# Editing a minibinder against methylmalonyl-CoA epimerase

A tryptophan in a loop is the landmark of this site on the target, methylmalonyl-CoA epimerase from Planctomycetota.

Target sequence: MKILKIEHLGLACRSVEAAAKFYSEVLGLPIVARETLDDMKLKVVKVRTGESVLELLEPMDGEPVISKFLATRGEGIHHVCLEVEDIREAIRELKAKGYSPLWDEPKVGAGGKWVTFLRPKDTFGVLLELNQER

Starting minibinder, 77 residues: QSAYELVEIRPAEGSPNSLELRFNRPIPPEAEPYLAAHFAFDFDDDDFAEYDADIEPSPDDPRVLVATFEEDDDDRR

Predicted complex (target, then binder):
Amino acid sequence: MKILKIEHLGLACRSVEAAAKFYSEVLGLPIVARETLDDMKLKVVKVRTGESVLELLEPMDGEPVISKFLATRGEGIHHVCLEVEDIREAIRELKAKGYSPLWDEPKVGAGGKWVTFLRPKDTFGVLLELNQER
Amino acid sequence: QSAYELVEIRPAEGSPNSLELRFNRPIPPEAEPYLAAHFAFDFDDDDFAEYDADIEPSPDDPRVLVATFEEDDDDRR
Repeated sequence: MKILKIEHLGLACRSVEAAAKFYSEVLGLPIVARETLDDMKLKVVKVRTGESVLELLEPMDGEPVISKFLATRGEGIHHVCLEVEDIREAIRELKAKGYSPLWDEPKVGAGGKWVTFLRPKDTFGVLLELNQER
Repeated sequence: QSAYELVEIRPAEGSPNSLELRFNRPIPPEAEPYLAAHFAFDFDDDDFAEYDADIEPSPDDPRVLVATFEEDDDDRR
């Protein structure tokens, strides 16, 4: 498989506006998106650094995913996403090497991209996402 | 209210190794993989470390994710 770059890091935050102020005003990185995803109960701020994005993620009341991460691990990196050239080839190669991604076929995720995940028990504790442009 | 919530977890009918994760609203397609990964790996952590959980949307209900656990060397109880 060919890994092209770190496409984004998902950062669990108690307050995305406080975190965004640090990354934009103190580190000087541009904010490229602000979204309130009512259906997902998430506030999202995206900050660009080079070819990569820092996705700042704040849970609203009732959000299960980031809330649990914050409660058990605190603020920090929730997941890492690597962009691959060919996600179906990557899945096949991983399986041939004895590593089962979450799905045999990629799913359509954020931004209309193909996505899959590796299991943290296989990646030394990293929630690792793979994506590909469709 | 446009937010969604997990409202029920129950055994899937006819499948002893599967759970239904029912939400109060249809799961947005772009959120489904993220939500599925979260619960799959939550089950893989701690109390379910000996299982691999695979999560797919239910073909019958857009509010439901079905978690299927692969038994390696542990009995289902």

All structures and binding effects here are computed, not measured. Each variant edits the reference, the best binder so far, and is compared with it.

## Y34H+F41Y

What follows from changing two aromatic residues in the binder's first helix?

Prediction: The pair is deleterious. Neither the start nor the variant docks reliably, so contacts cannot explain why.

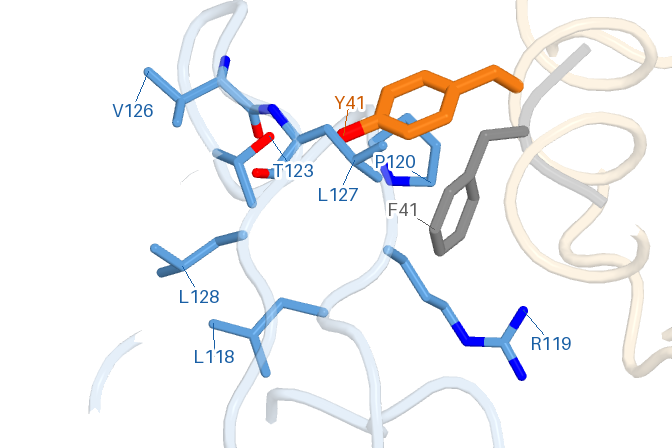
F41Y, old side chain gray and new orange, with target residues including L118, R119, P120 and L127 in blue. Throughout, dashed lines are the polar contacts of just the one model drawn; the description keeps to bonds found in a majority of the models.

## A40F+F41G

What if the phenylalanine moves one helix position earlier, leaving glycine behind?

Prediction: Computed affinity falls. Glycine may weaken the helix, but no dependable complex supports that inference.

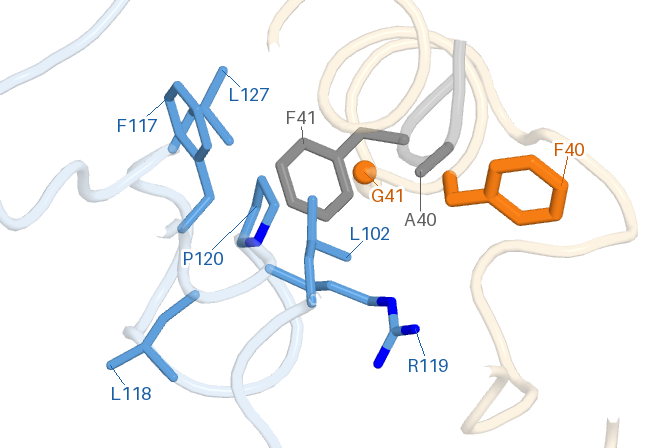
A40F+F41G with target L102, F117 and L127.

## E32H+E56M

How does the binder fare without one glutamate in the helix and another in strand 3?

Prediction: Modelled affinity is lower. Negative charge is removed, but uncertain placement leaves the cause open.

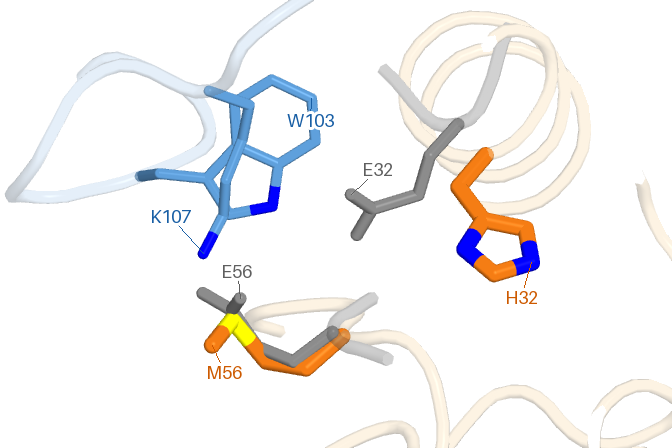
E32H+E56M beside target W103 and K107.

## E5D+L35D

What do aspartates at loop position 5 and helix position 35 do?

Prediction: Together they are deleterious. Aspartate suits helices less than leucine does, though the binding geometry remains unresolved.

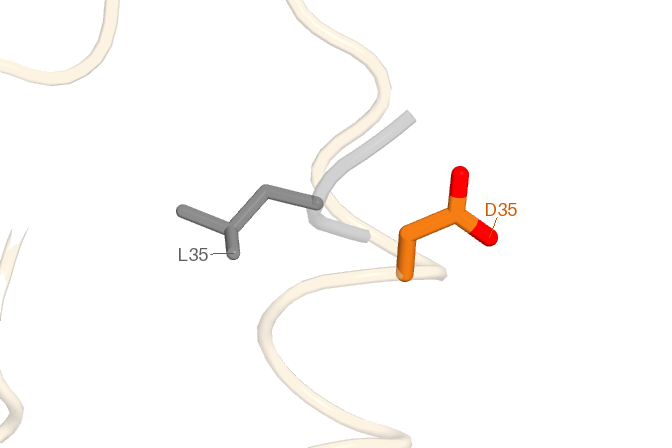
L35D, with the old binder laid onto the new pose and no target residue near enough to draw.

## A31G+A40S

Does replacing two helix alanines with glycine and serine matter?

Prediction: Expected affinity falls. With no trustworthy contacts, reduced helix stability is only a possible explanation.

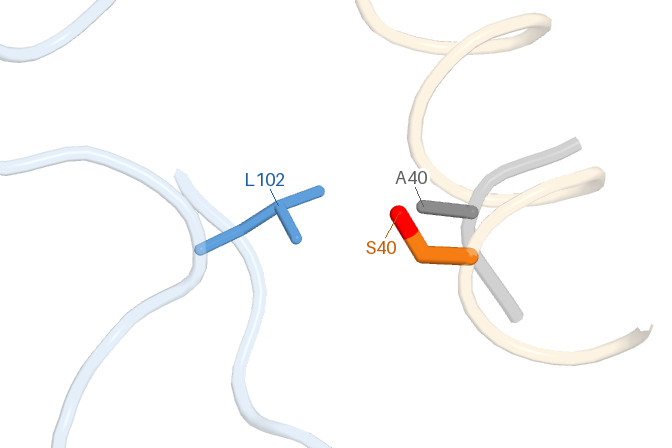
A40S near target L102.

## F41L+E56S

What about smaller side chains in the helix and strand 3?

Prediction: The edits are deleterious, for reasons the uncertain docking cannot reveal. The start remains the reference.

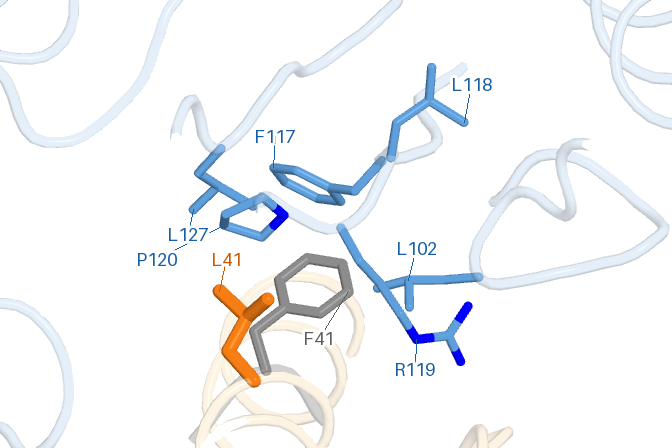
F41L with target L102, F117, P120 and L127.

## P28S+P33I

What happens when a loop proline becomes serine and a helix proline becomes isoleucine?

Prediction: Computed affinity rises, and both edits carry forward. The binder now adopts a credible pose: its S28 hydrogen-bonds to target D39, while its I33 rests against target W103, K107 and V115. Isoleucine offers a larger nonpolar surface and restores a backbone amide hydrogen, plausibly helping both packing and helix, but neither edit is tested alone.

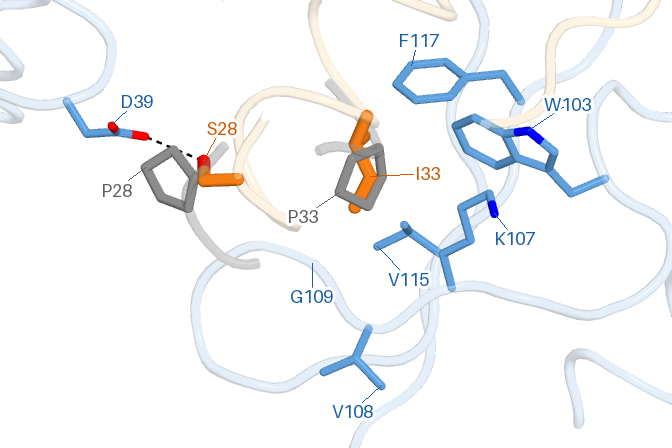
P28S+P33I with target D39, W103, K107 and V115.

## D45Q+E56F

How do glutamine in the helix and phenylalanine in strand 3 compare with two acids?

Prediction: Modelled affinity is lower. In the reference, binder D45 only grazes target K68, but binder E56 forms a salt bridge with target K107. Phenylalanine cannot keep that pairing, which may contribute to the variant's uncertain placement.

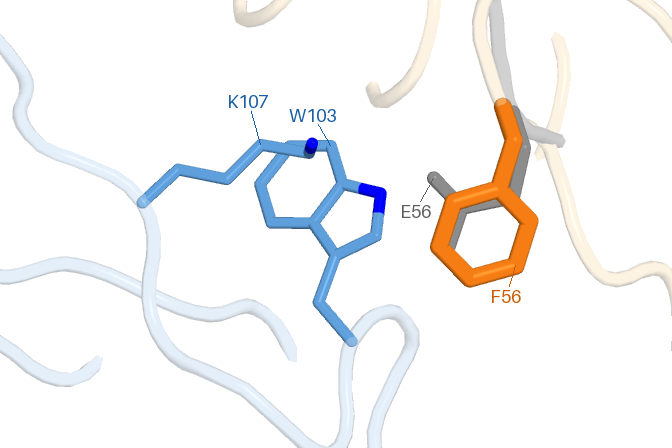
E56F beside target W103 and K107.

## Y4F+F41Q

What if a loop tyrosine loses its hydroxyl and helix position 41 turns polar?

Prediction: The pair is strongly deleterious, and docking becomes unreliable. Binder Y4 hydrogen-bonds to target D39 in the reference, while binder F41 lies against target F117, L118, R119, P120 and L127. Glutamine probably suits that largely nonpolar patch poorly, though the missing hydroxyl may also matter.

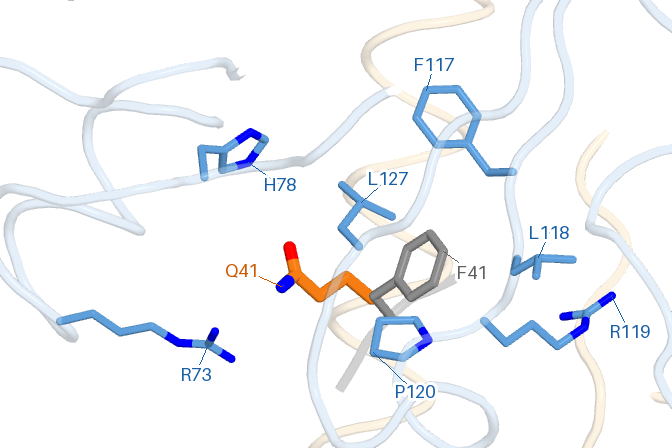
F41Q with target F117, L118, R119, P120 and L127.

## A3P+A37P

What do prolines do in the N-terminal loop and within the helix?

Prediction: They are beneficial together and join the reference. Binder position 3 shifts from target G62 to K41, and position 37 adds target L127 to its F117 contact. Binder Y4 gains backbone hydrogen bonds to target D39 and K41, and binder Y34 meets target E63, while binder Q1, R25 and S28 lose hydrogen bonds. Proline often disrupts helices, so added packing or a stiffer loop may compensate.

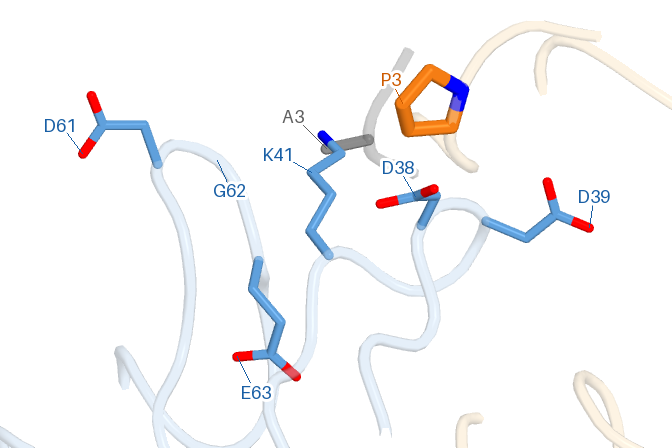
A3P near target D39, K41 and G62.

## E32F+H38D

What if the helix loses an acid at position 32 and gains one at 38?

Prediction: Expected affinity falls sharply, leaving no settled pose. The reference pairs binder E32 with target K107 and sets binder H38 against target V65 and K68. Phenylalanine forfeits the salt bridge, and aspartate may pack less well than histidine despite the nearby lysine.

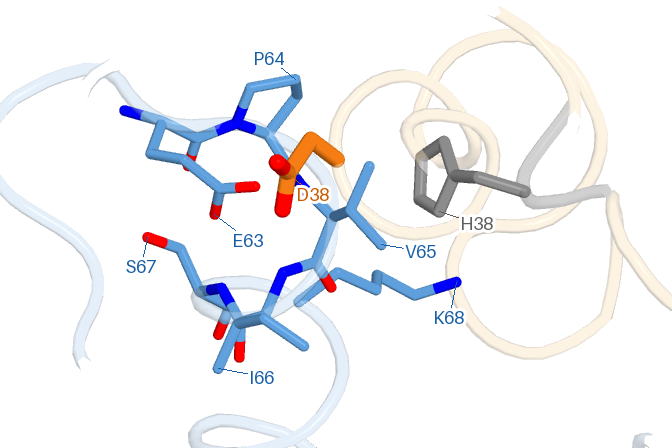
H38D laid onto the earlier design's pose, near target E63, V65 and K68.

## E32K+E56P

How does a charge reversal in the helix combine with proline in strand 3?

Prediction: Computed affinity is far lower, and placement is uncertain. Both original glutamates form salt bridges with target K107. Lysine could repel that residue, while proline could distort the strand.

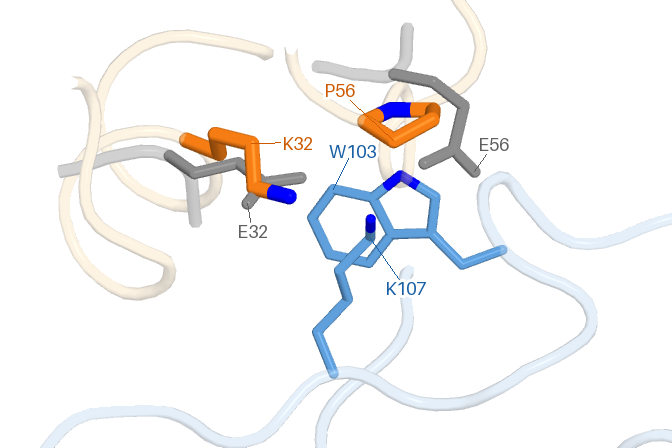
E32K+E56P laid onto the earlier design's pose, beside target W103 and K107.

## I33P+D54V

What if proline returns to helix position 33 and valine enters strand 3?

Prediction: The combination is strongly deleterious. Binder position 33 keeps target W103 but exchanges K107 and F117 for G109. Valine loses the salt bridge from binder D54 to target R119, and binder Y4 loses its backbone hydrogen bonds. Either edit could be responsible.

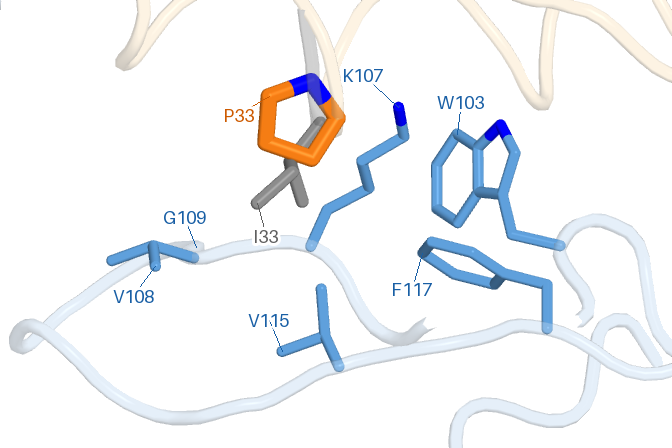
I33P with target W103, K107, G109 and F117.

## Y34S+D44E

What comes of trimming a tyrosine and lengthening an acid in the helix?

Prediction: Modelled affinity falls steeply. Binder Y34 covers target M40, L42, E63 and V65 and hydrogen-bonds to E63, whereas serine merely brushes M40 and V65. Binder positions 42 and 44 also lose backbone hydrogen bonds to target K68. Removing the ring plausibly leaves nonpolar surface uncovered.

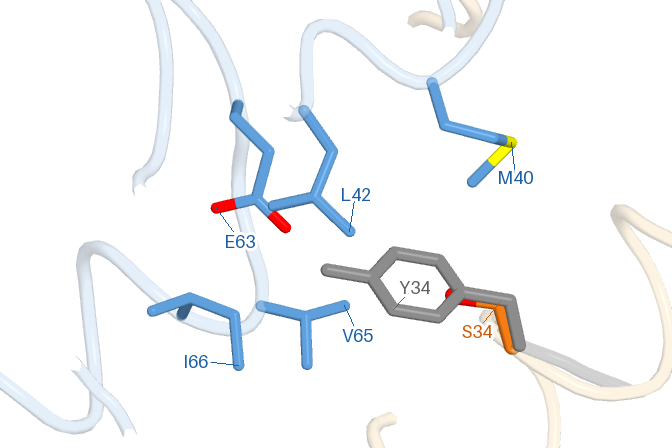
Y34S with target M40, L42, E63 and V65.

## E30I+P37N

Suppose helix position 30 turns nonpolar and position 37 polar: what changes?

Prediction: Expected affinity is much lower, with no reliable docking. In the reference, binder E30 scarcely reaches the target, but binder P37 sits against target F117 and L127. Asparagine may match those hydrophobic neighbours poorly, although its effect is not isolated.

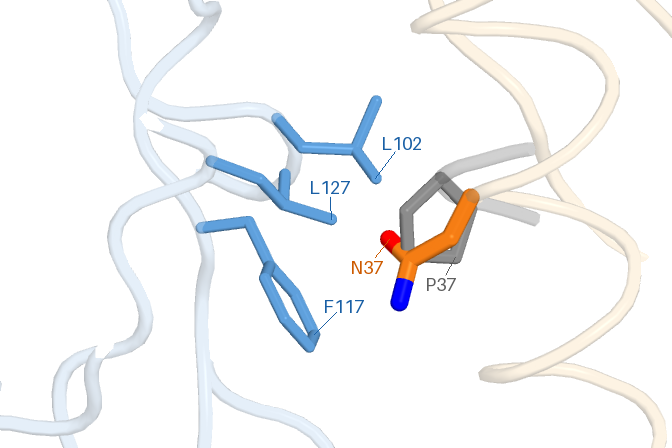
P37N near target L102, F117 and L127.

## E30Y+F41W

How does the helix respond to two large aromatic side chains?

Prediction: They are strongly deleterious, and the pose becomes doubtful. In the reference, binder F41 nestles among target L102, R119, P120 and L127. Tryptophan may be too bulky there, or tyrosine may crowd target M40.

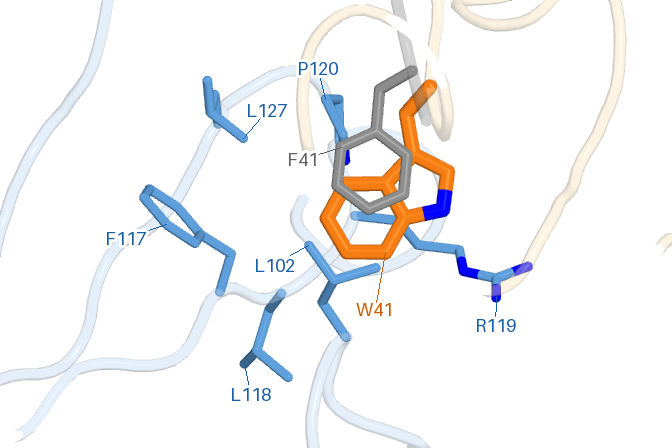
F41W with target L102, R119, P120 and L127.

## D44E+D54S

What if a longer acid in the helix accompanies serine in strand 3?

Prediction: Computed affinity rises greatly, and both edits are kept. Binder position 44 leaves target K68 to lie along R119 and K121, taking over the R119 salt bridge from binder position 54, whose serine only skims target L102. Binder Y4 trades its backbone hydrogen bonds for another bond to target D39, and binder P37 loses target L127.

Glutamate's reach may serve the arginine better once the other acid is gone. The result also casts suspicion on Y34S and I33P in the earlier losses, without proving either responsible.

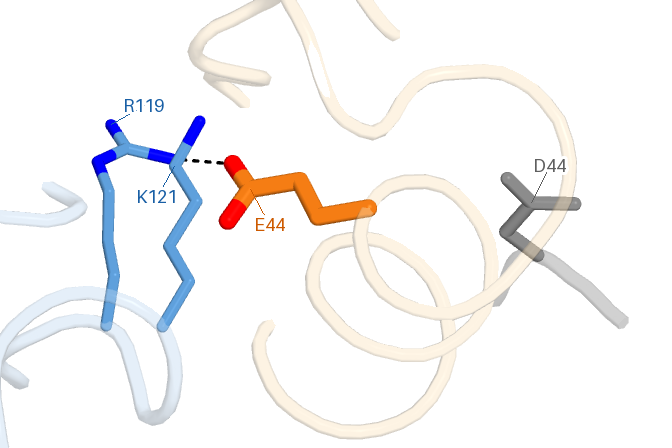
D44E near target R119 and K121, with the old binder laid onto the new pose.

## A49G+E56N

What do a loop glycine and a strand 3 asparagine contribute?

Prediction: The pair is about neutral, so the reference stays. Binder N56 replaces the salt bridge to target K107 with a hydrogen bond. New hydrogen bonds, from the binder's G49 backbone to target K121 and from binder S54 to the target's L102 backbone, may offset any cost.

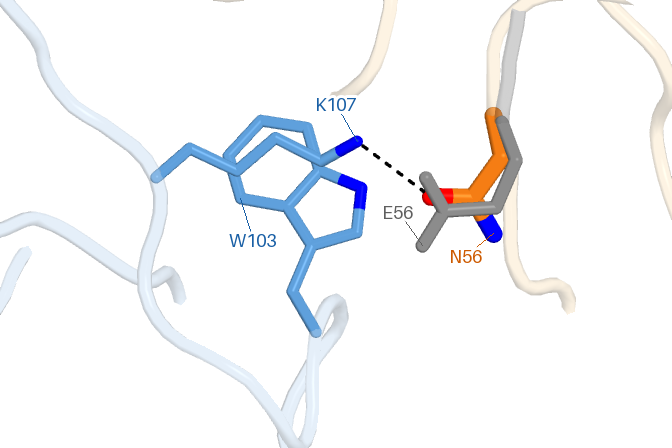
E56N beside target W103 and K107.

## What this target wants

The best design carries A3P+P28S+P33I+A37P+D44E+D54S, with far higher predicted affinity than the start and a confidently modelled interface.

Final sequence: QSPYELVEIRPAEGSPNSLELRFNRPISPEAEIYLAPHFAFDFEDDDFAEYDASIEPSPDDPRVLVATFEEDDDDRR

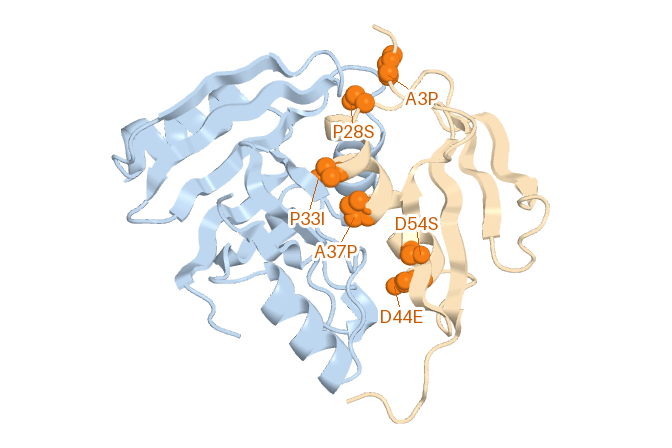
The final complex, target pale blue and binder pale orange, with side chains that differ from the start as orange spheres.

The predictions favor a largely nonpolar helix face: isoleucine at binder position 33 against target W103, tyrosine at 34 over target M40 and L42, compact proline at 37 against target F117, and phenylalanine at 41 in the patch around target L127. Histidine at 38 covers target V65 and K68.

Around that face, they favor acids facing basic residues: binder E32 and E56 toward target K107, binder D42 toward target K68, and binder E44 and D52 toward target R119. Asparagine appears tolerable at 56. Binder Y4, R25 and S28 supply hydrogen bonds to target D39, with binder P3 against target K41.

The predictions discourage replacing binder F41, shrinking Y34, restoring proline at 33, making 37 polar, or removing both acids facing target K107. Because every variant pairs two edits, these single-position preferences remain inferences.